Scientist: The target is a sporulation protein from Pseudoneobacillus rhizosphaerae, or possibly one domain of it.

Target sequence: MLVNYIKKFGIILPTAVVYLDQEEHTFGKAIDGHLEIKGRFFKNVLKRYEIDLVRYEQDNDTEELLTSSSVYCSRECLPNKKDILPFVLNVPENIKEYPDRYTYKIVVRFVWEDSQILLKKHPLVFQV

Starting miniprotein binder: MTRIIKIKFGDRIYSLQLSKLDDGSPVVYFEDESNGGPPSEPPDDDPAIDELMKRLLEKFKKGDLDIQLEELPSSGFEIIENYTIEKE

The two are predicted to dock like this:
Amino acid sequence: MLVNYIKKFGIILPTAVVYLDQEEHTFGKAIDGHLEIKGRFFKNVLKRYEIDLVRYEQDNDTEELLTSSSVYCSRECLPNKKDILPFVLNVPENIKEYPDRYTYKIVVRFVWEDSQILLKKHPLVFQV
Amino acid sequence: MTRIIKIKFGDRIYSLQLSKLDDGSPVVYFEDESNGGPPSEPPDDDPAIDELMKRLLEKFKKGDLDIQLEELPSSGFEIIENYTIEKE
């Protein structure tokens, strides 16, 4: 069983928040949003970030990656400085929905040049 | 204008799209072309991919969009396509 160890180690890394432009989403329509990153005590360099649409099925306790966007950037994050990274994540239209069996989320993985990883998750609600 | 480079790394084909964020900062969009879901395992420890991305970002930052195959590092992967598309 993995515990939230990455969250505890992430306290030293820049902070991050995922913002979505919509509160409810539709299969086949893109999800628009942005990432807000704020430096803490040290200069960090963001090597890349990955934005994943993940579906979780409670009955089988399984996760499925539906789509992903990965971006290499080599971007400096200075102490106490804020940075905004807009994103668009395309959602496949042919995903069969079973509202009582699935939950959906965005998972953002920030990979820093020193190989530290920060994970941020944001729930999604799809209209039926 | 967008530059597309495709590489073969082992049995996988990756599409690299050179682009800019809204503030003009260069980025490379990295996509696994395997249909059936992108892999969630990024090559975090792969020095060949990291070096390629570093070189692409440096060239793009300088405004050098004319990237020749011979100018890129090729250790560990094969560059199979290099072309430009017009943005919409």
């Amino acid at each position: 069983m993995l515990v939230n160890y990455i969250k505890k180690f992430g306290i030293i890394l820049p902070t991050a928040v995922v913002y979505l432009d919509q509160e409810e989403h539709t299969f086949g329509k893109a999800i628009d949003g942005h990432l807000e990153i704020k430096g803490r005590f040290f200069k960090n360099v963001l090597k890349r970030y990955e934005i994943d649409l993940v579906r979780y099925e409670q009955d089988n306790d399984t996760e499925e990656l539906l789509t992903s966007s990965s971006v290499y950037c080599s971007r400096e994050c200075l102490p106490n400085k804020k940075d905004i990274l807009p994103f668009v994540l395309n959602v496949p239209e042919n995903i069969k929905e079973y509202p009582d069996r699935y939950t959906y989320k965005i998972v953002v993985r920030f990979v820093w040049e020193d190989s530290q990883i920060l994970l941020k998750k944001h729930p999604l609600v799809f209209q039926v | 204008m967008t530059r597309i480079i495709k590489i073969k790394f082992g049995d996988r084909i990756y599409s690299l799209q050179l682009s800019k964020l809204d503030d003009g900062s260069p980025v490379v969009y990295f996509e696994d072309e395997s249909n059936g879901g992108p892999p969630s395992e990024p090559p975090d420890d792969d020095p060949a991919i990291d070096e390629l991305m570093k070189r692409l970002l440096e060239k793009f930052k300088k405004g050098d969009l004319d990237i020749q195959l011979e100018e890129l590092p090729s250790s560990g992967f094969e560059i199979i396509e290099n072309y430009t598309i017009e943005k919409e």

Where does it sit?

Colleague: Along the target strand bearing Ser70 and Tyr72, which pairs with the binder's third strand, with target Lys47, Arg48, Arg75 and Arg109 around the site. All structures and binding effects here are model predictions, untested by experiment.

Scientist: Are the binder mutations Asp22→Trp, Asp50→Gln and Met53→Val together predicted to be deleterious?

Colleague: Yes, severely. Trp22 hydrogen-bonds to the backbone of target Ile84, and Val53 still touches target Tyr72. But helix position 50 loses its salt bridge to target Lys47, a plausible cost.

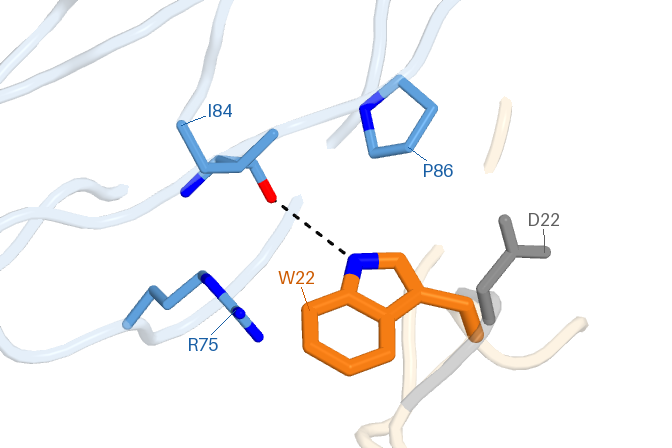
Asp22→Trp near target Arg75, Ile84 and Pro86, with the old side chain gray, the new orange and target residues blue. Here and below, any dashes link polar atoms that lie close in one sampled model; only those that persist from model to model count as bonds in the text.

Scientist: What is predicted for Pro26→Glu, Ser40→Asp and Ile49→Leu?

Colleague: Decline, a large one. The model cannot place this mutant reliably. All three original residues only grazed the target, so their contacts don't explain it.

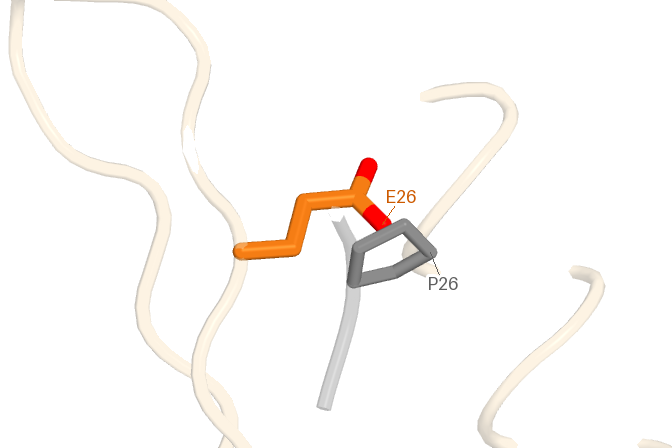
Pro26→Glu laid onto the earlier pose, with no target residue close enough to draw.

Scientist: Should Leu21→Phe count as a predicted gain?

Colleague: No, it is neutral. On the second strand, the larger ring reaches target Cys73, Arg75 and Leu85, where leucine made little contact. Binder Val27 leaves target Val71, perhaps offsetting that.

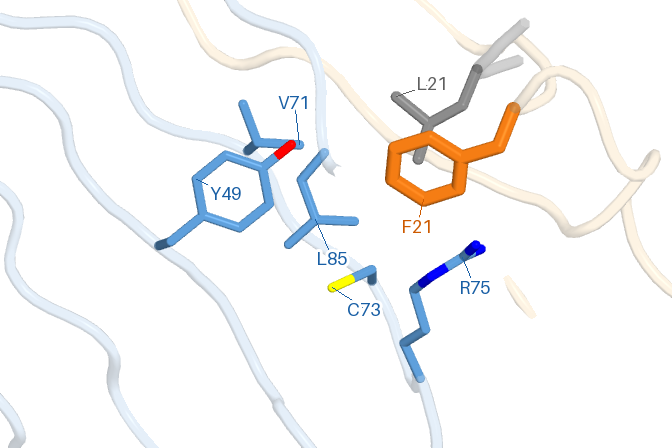
Leu21→Phe among target Cys73, Arg75 and Leu85.

Scientist: Compared with the running best, does Tyr29→Asp improve predicted binding?

Colleague: No, it declines sharply, leaving no trustworthy pose. Tyr29, on the pairing strand, covered target Val71. A short, charged side chain probably suits that hydrophobic surface poorly.

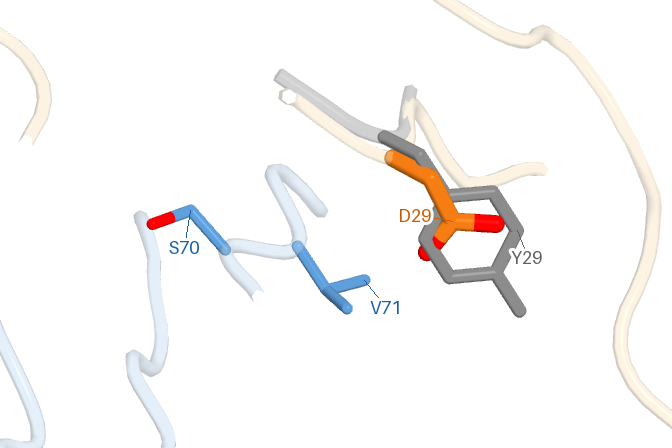
Tyr29→Asp beside target Ser70 and Val71.

Scientist: Is Ser25→Asn expected to be deleterious?

Colleague: No, it is neutral. This third-strand position gives up its hydrogen bond to target Arg75, so that bond seems dispensable.

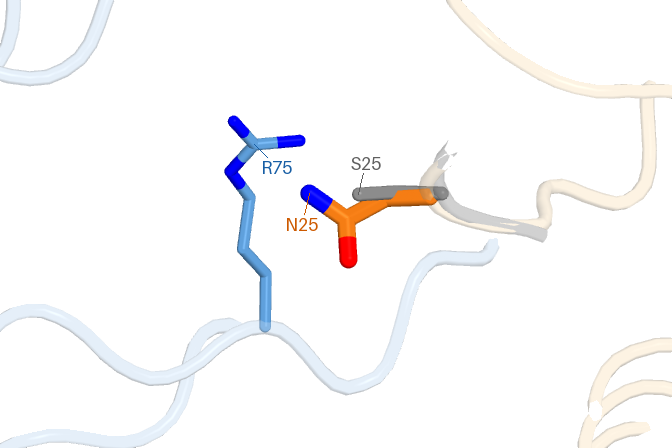
Ser25→Asn beside target Arg75.

Scientist: A verdict on the predicted effect of Ser34→Thr?

Colleague: Improvement, making this the running best. Neither residue at this loop position steadily touches the target, so the effect is presumably indirect. Binder Pro42 settles against target Glu50 and Leu65, and binder Asp45 replaces Asp44 in pairing with target Arg48.

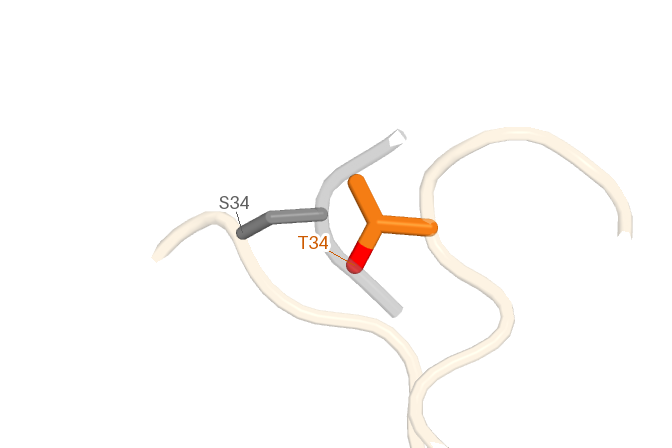
Ser34→Thr, with no target residue close enough to draw.

Scientist: Do Asp45→Glu, Asp50→Gln and Arg55→Lys make a predicted gain?

Colleague: No, a loss. Glu45 keeps the salt bridge to target Arg48, and position 55 stays off the interface. Gln50 loses the bridge to target Lys47, and binder Pro42 loses its new contacts; either could contribute.

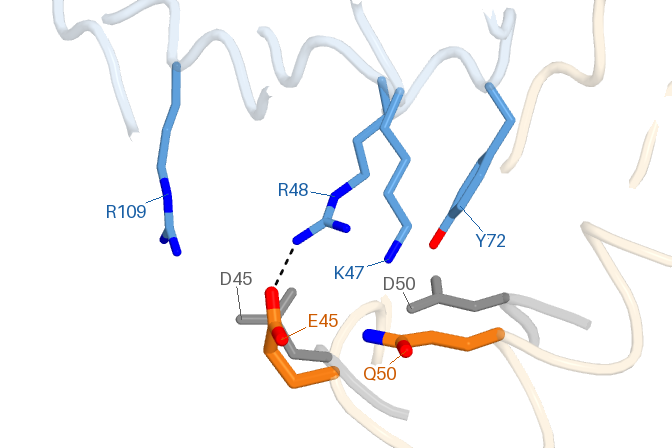
Asp50→Gln and Asp45→Glu near target Lys47, Arg48 and Arg109.

Scientist: Do Pro38→Asn, Pro43→Tyr and Asp45→Tyr beat the running best?

Colleague: No, predicted binding declines. In this loop, Asn38 leaves target Pro92, and Tyr43 keeps target Arg48 but loses Ser70 and Tyr72. Uncharged Tyr45 cannot maintain the salt bridge to target Arg48. The blame cannot be apportioned.

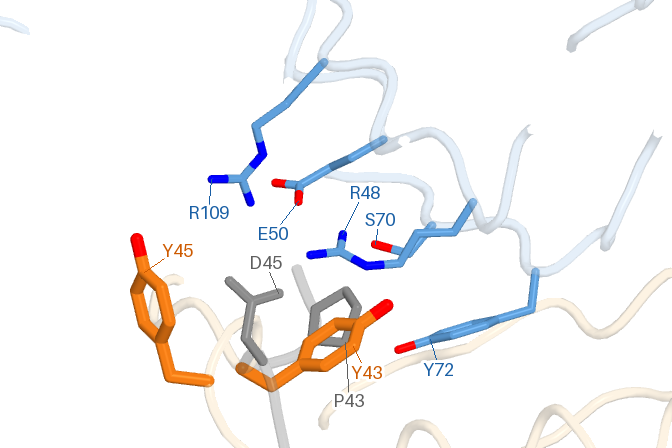
Pro43→Tyr and Asp45→Tyr near target Arg48, Ser70 and Tyr72.

Scientist: Are Leu21→Phe, Ser25→Glu and Pro38→Leu predicted to be deleterious?

Colleague: No, advantageous, and all three join Thr34 in the running best. Phe21 again meets target Cys73, Arg75 and Leu85, Glu25 only brushes target Arg75, and Leu38 preserves hydrophobic contact with target Pro92. Phe21 alone was neutral earlier, so no single mutation earns the credit.

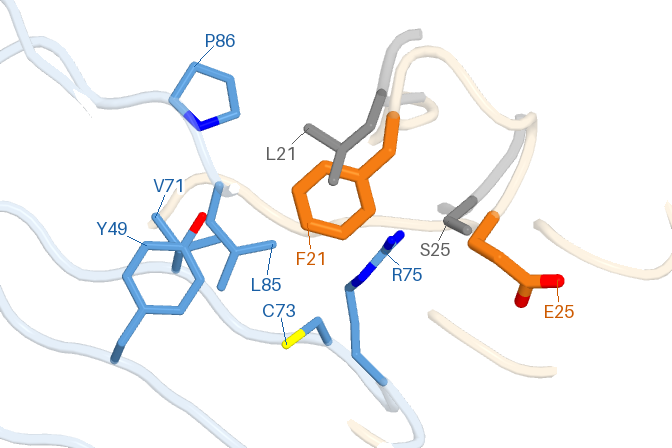
Leu21→Phe and Ser25→Glu near target Cys73, Arg75 and Leu85.

Scientist: What is predicted for Asp50→Gln alone?

Colleague: Decline, and a steep one. The salt bridge to target Lys47 disappears with nothing replacing it. Glutamine is polar but uncharged, which suggests the negative charge matters here.

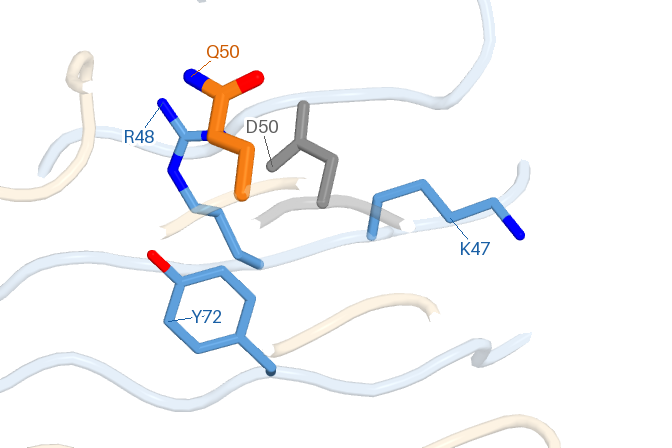
Asp50→Gln near target Lys47, Arg48 and Tyr72.

Scientist: Are Gly37→Ile, Pro47→Lys and Lys54→Glu expected to gain binding?

Colleague: No, they lose it. None of these positions had steady target contact, yet the binder shifts. Its Asp50 gains target Arg48 and Tyr72, but its loop loses two holds present in the running best: Leu38 against target Pro92, and Ser40 hydrogen-bonded to the backbone of target Ser68.

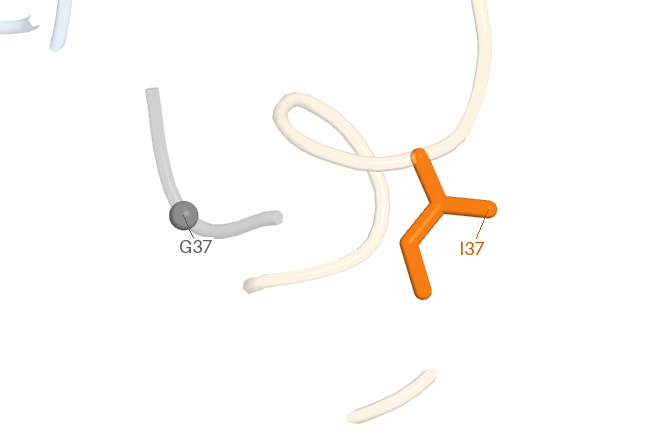
Gly37→Ile with the old binder laid onto the new pose and no target residue close enough to draw.

Scientist: Do Ser40→Pro, Asp50→Gln and Arg55→Lys improve on the running best?

Colleague: No, predicted binding falls greatly, and the pose shifts. Pro40, which has no backbone NH to donate, trades the bonds to target Ser68 for contact with Leu65 and Leu66. Lys55 makes no steady contact, and Asp50→Gln, already costly alone, again removes the bridge to target Lys47.

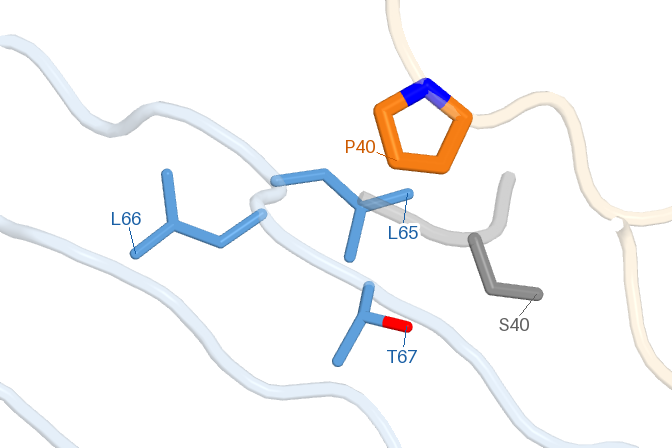
Ser40→Pro near target Leu65, Leu66 and Thr67, with the old binder laid onto the new pose.

Scientist: Is Ser40→Asp predicted to be deleterious?

Colleague: Yes. The hydrogen bonds to target Ser68 vanish, and binder Pro42 and Pro43 lose contacts too. Serine's small hydroxyl side chain may help anchor this whole stretch of loop.

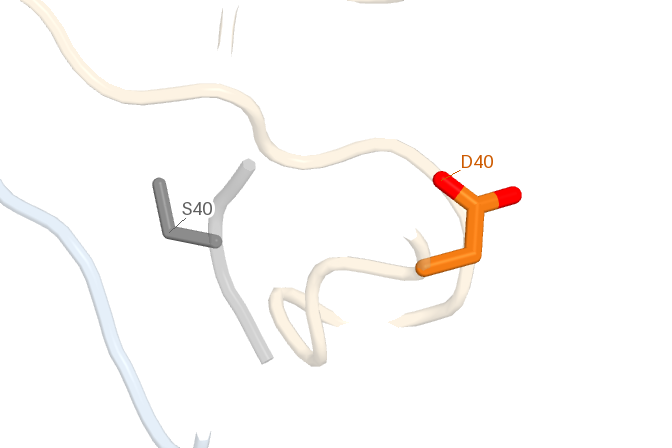
Ser40→Asp with the old binder laid onto the new pose and no target residue close enough to draw.

Scientist: A verdict on the prediction on Glu25→Gly, Asp45→His and Leu57→Gln?

Colleague: Decline, a large one. Gly25 remains marginal, and Gln57 on the helix adds hydrogen bonds to target Tyr72, Cys73 and Ser74. But His45 loses the salt bridges to target Arg48 and Arg109, and binder Leu38 and Ser40 let go. The new bonds apparently cannot compensate.

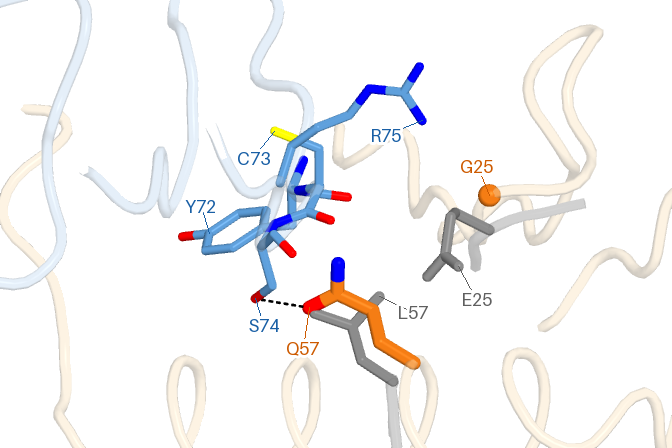
Leu57→Gln and Glu25→Gly near target Tyr72, Cys73, Ser74 and Arg75.

Scientist: Do Phe30→Ala, Leu38→Ile and Ile49→Leu count as a predicted gain?

Colleague: No, a loss. Ala30 keeps its backbone bond to target Ser70 and still touches Tyr72, though with a much smaller side chain. Ile38 only skims target Pro92, Leu49 stays peripheral, and binder Ser40 loses target Ser68. Looser packing may be responsible.

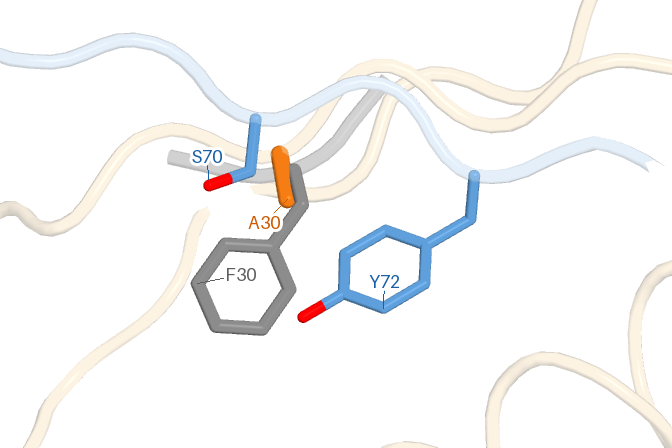
Phe30→Ala beside target Ser70 and Tyr72.

Scientist: Against the running best, do Ser40→Pro, Asp44→Glu and Met53→Ser improve predicted binding?

Colleague: No, it declines. Pro40 again forfeits the bonds to target Ser68, consistent with a preference for serine. Glu44 grazes target Tyr72 and Ser53 still touches it, but binder Leu57 loses that ring.

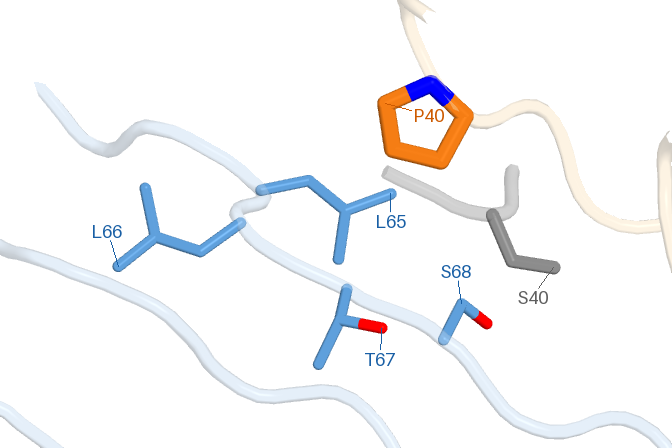
Ser40→Pro near target Leu65, Leu66, Thr67 and Ser68.

Scientist: Are Phe21→Leu, Glu41→Tyr and Pro42→Arg expected to be deleterious?

Colleague: Yes. Leu21 keeps target Arg75 but loses Cys73 and Leu85, while Tyr41 finds no lasting partner. Arg42 forms a salt bridge with target Asp52 but approaches target Arg109, where like charges may repel. The pose shifts, and binder Phe30 loses its packing against target Ser70 and Tyr72.

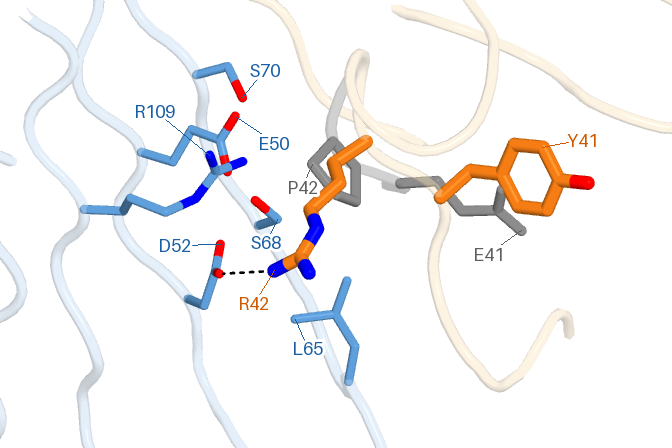
Pro42→Arg and Glu41→Tyr near target Glu50, Asp52, Leu65 and Arg109.

Scientist: What effect is predicted for Gly37→Ile alone?

Colleague: None. This loop position still makes no steady contact, though binder Leu38 leaves target Pro92. The earlier decline therefore probably involved Pro47→Lys or Lys54→Glu.

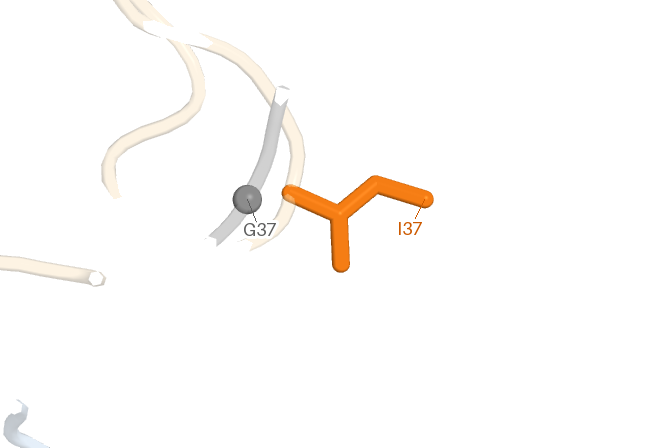
Gly37→Ile, with no target residue close enough to draw.

Scientist: Which design is best overall?

Colleague: The one carrying Leu21→Phe, Ser25→Glu, Ser34→Thr and Pro38→Leu. It is predicted to bind far better than the start, with a confidently modelled interface.

Final sequence: MTRIIKIKFGDRIYSLQLSKFDDGEPVVYFEDETNGGLPSEPPDDDPAIDELMKRLLEKFKKGDLDIQLEELPSSGFEIIENYTIEKE

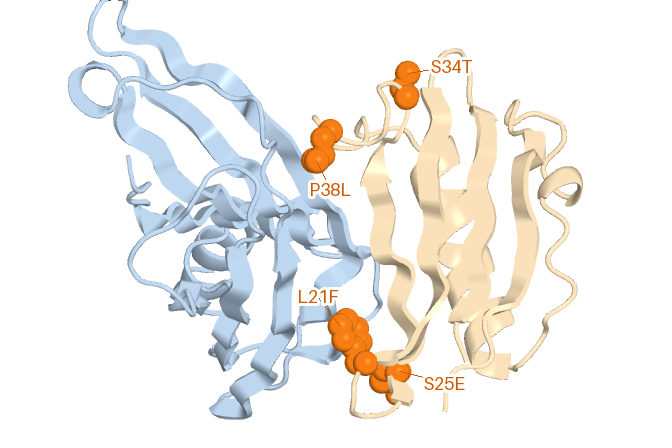
The final complex, with the target pale blue, the binder pale orange and side chains that differ from the start as orange spheres.

Scientist: So what does this target want?

Colleague: The predictions favor a strand whose Val28 and Phe30 pair with the backbone of target Tyr72 and Ser70, with a large side chain like Tyr29 covering target Val71. Hydrophobic binder residues surround it: Met53 and Leu57 at target Tyr72, and Phe21 at target Cys73 and Leu85.

They also favor acids facing the target's basic residues: binder Asp50 at Lys47, the best-supported pair, Asp45 at Arg48 and Arg109, and Asp23 at Arg75. In the binder's loop, they favor Ser40 bonded to target Ser68, with Pro42 and Pro43 lying against the target and Thr34 helping indirectly.

The clearest things to avoid are removing the charge at binder position 50 and putting aspartate at 29 or 40. Proline at 40 and uncharged residues at 45 also fare poorly, though only alongside other mutations. Binder positions 25 and 37 appear more forgiving.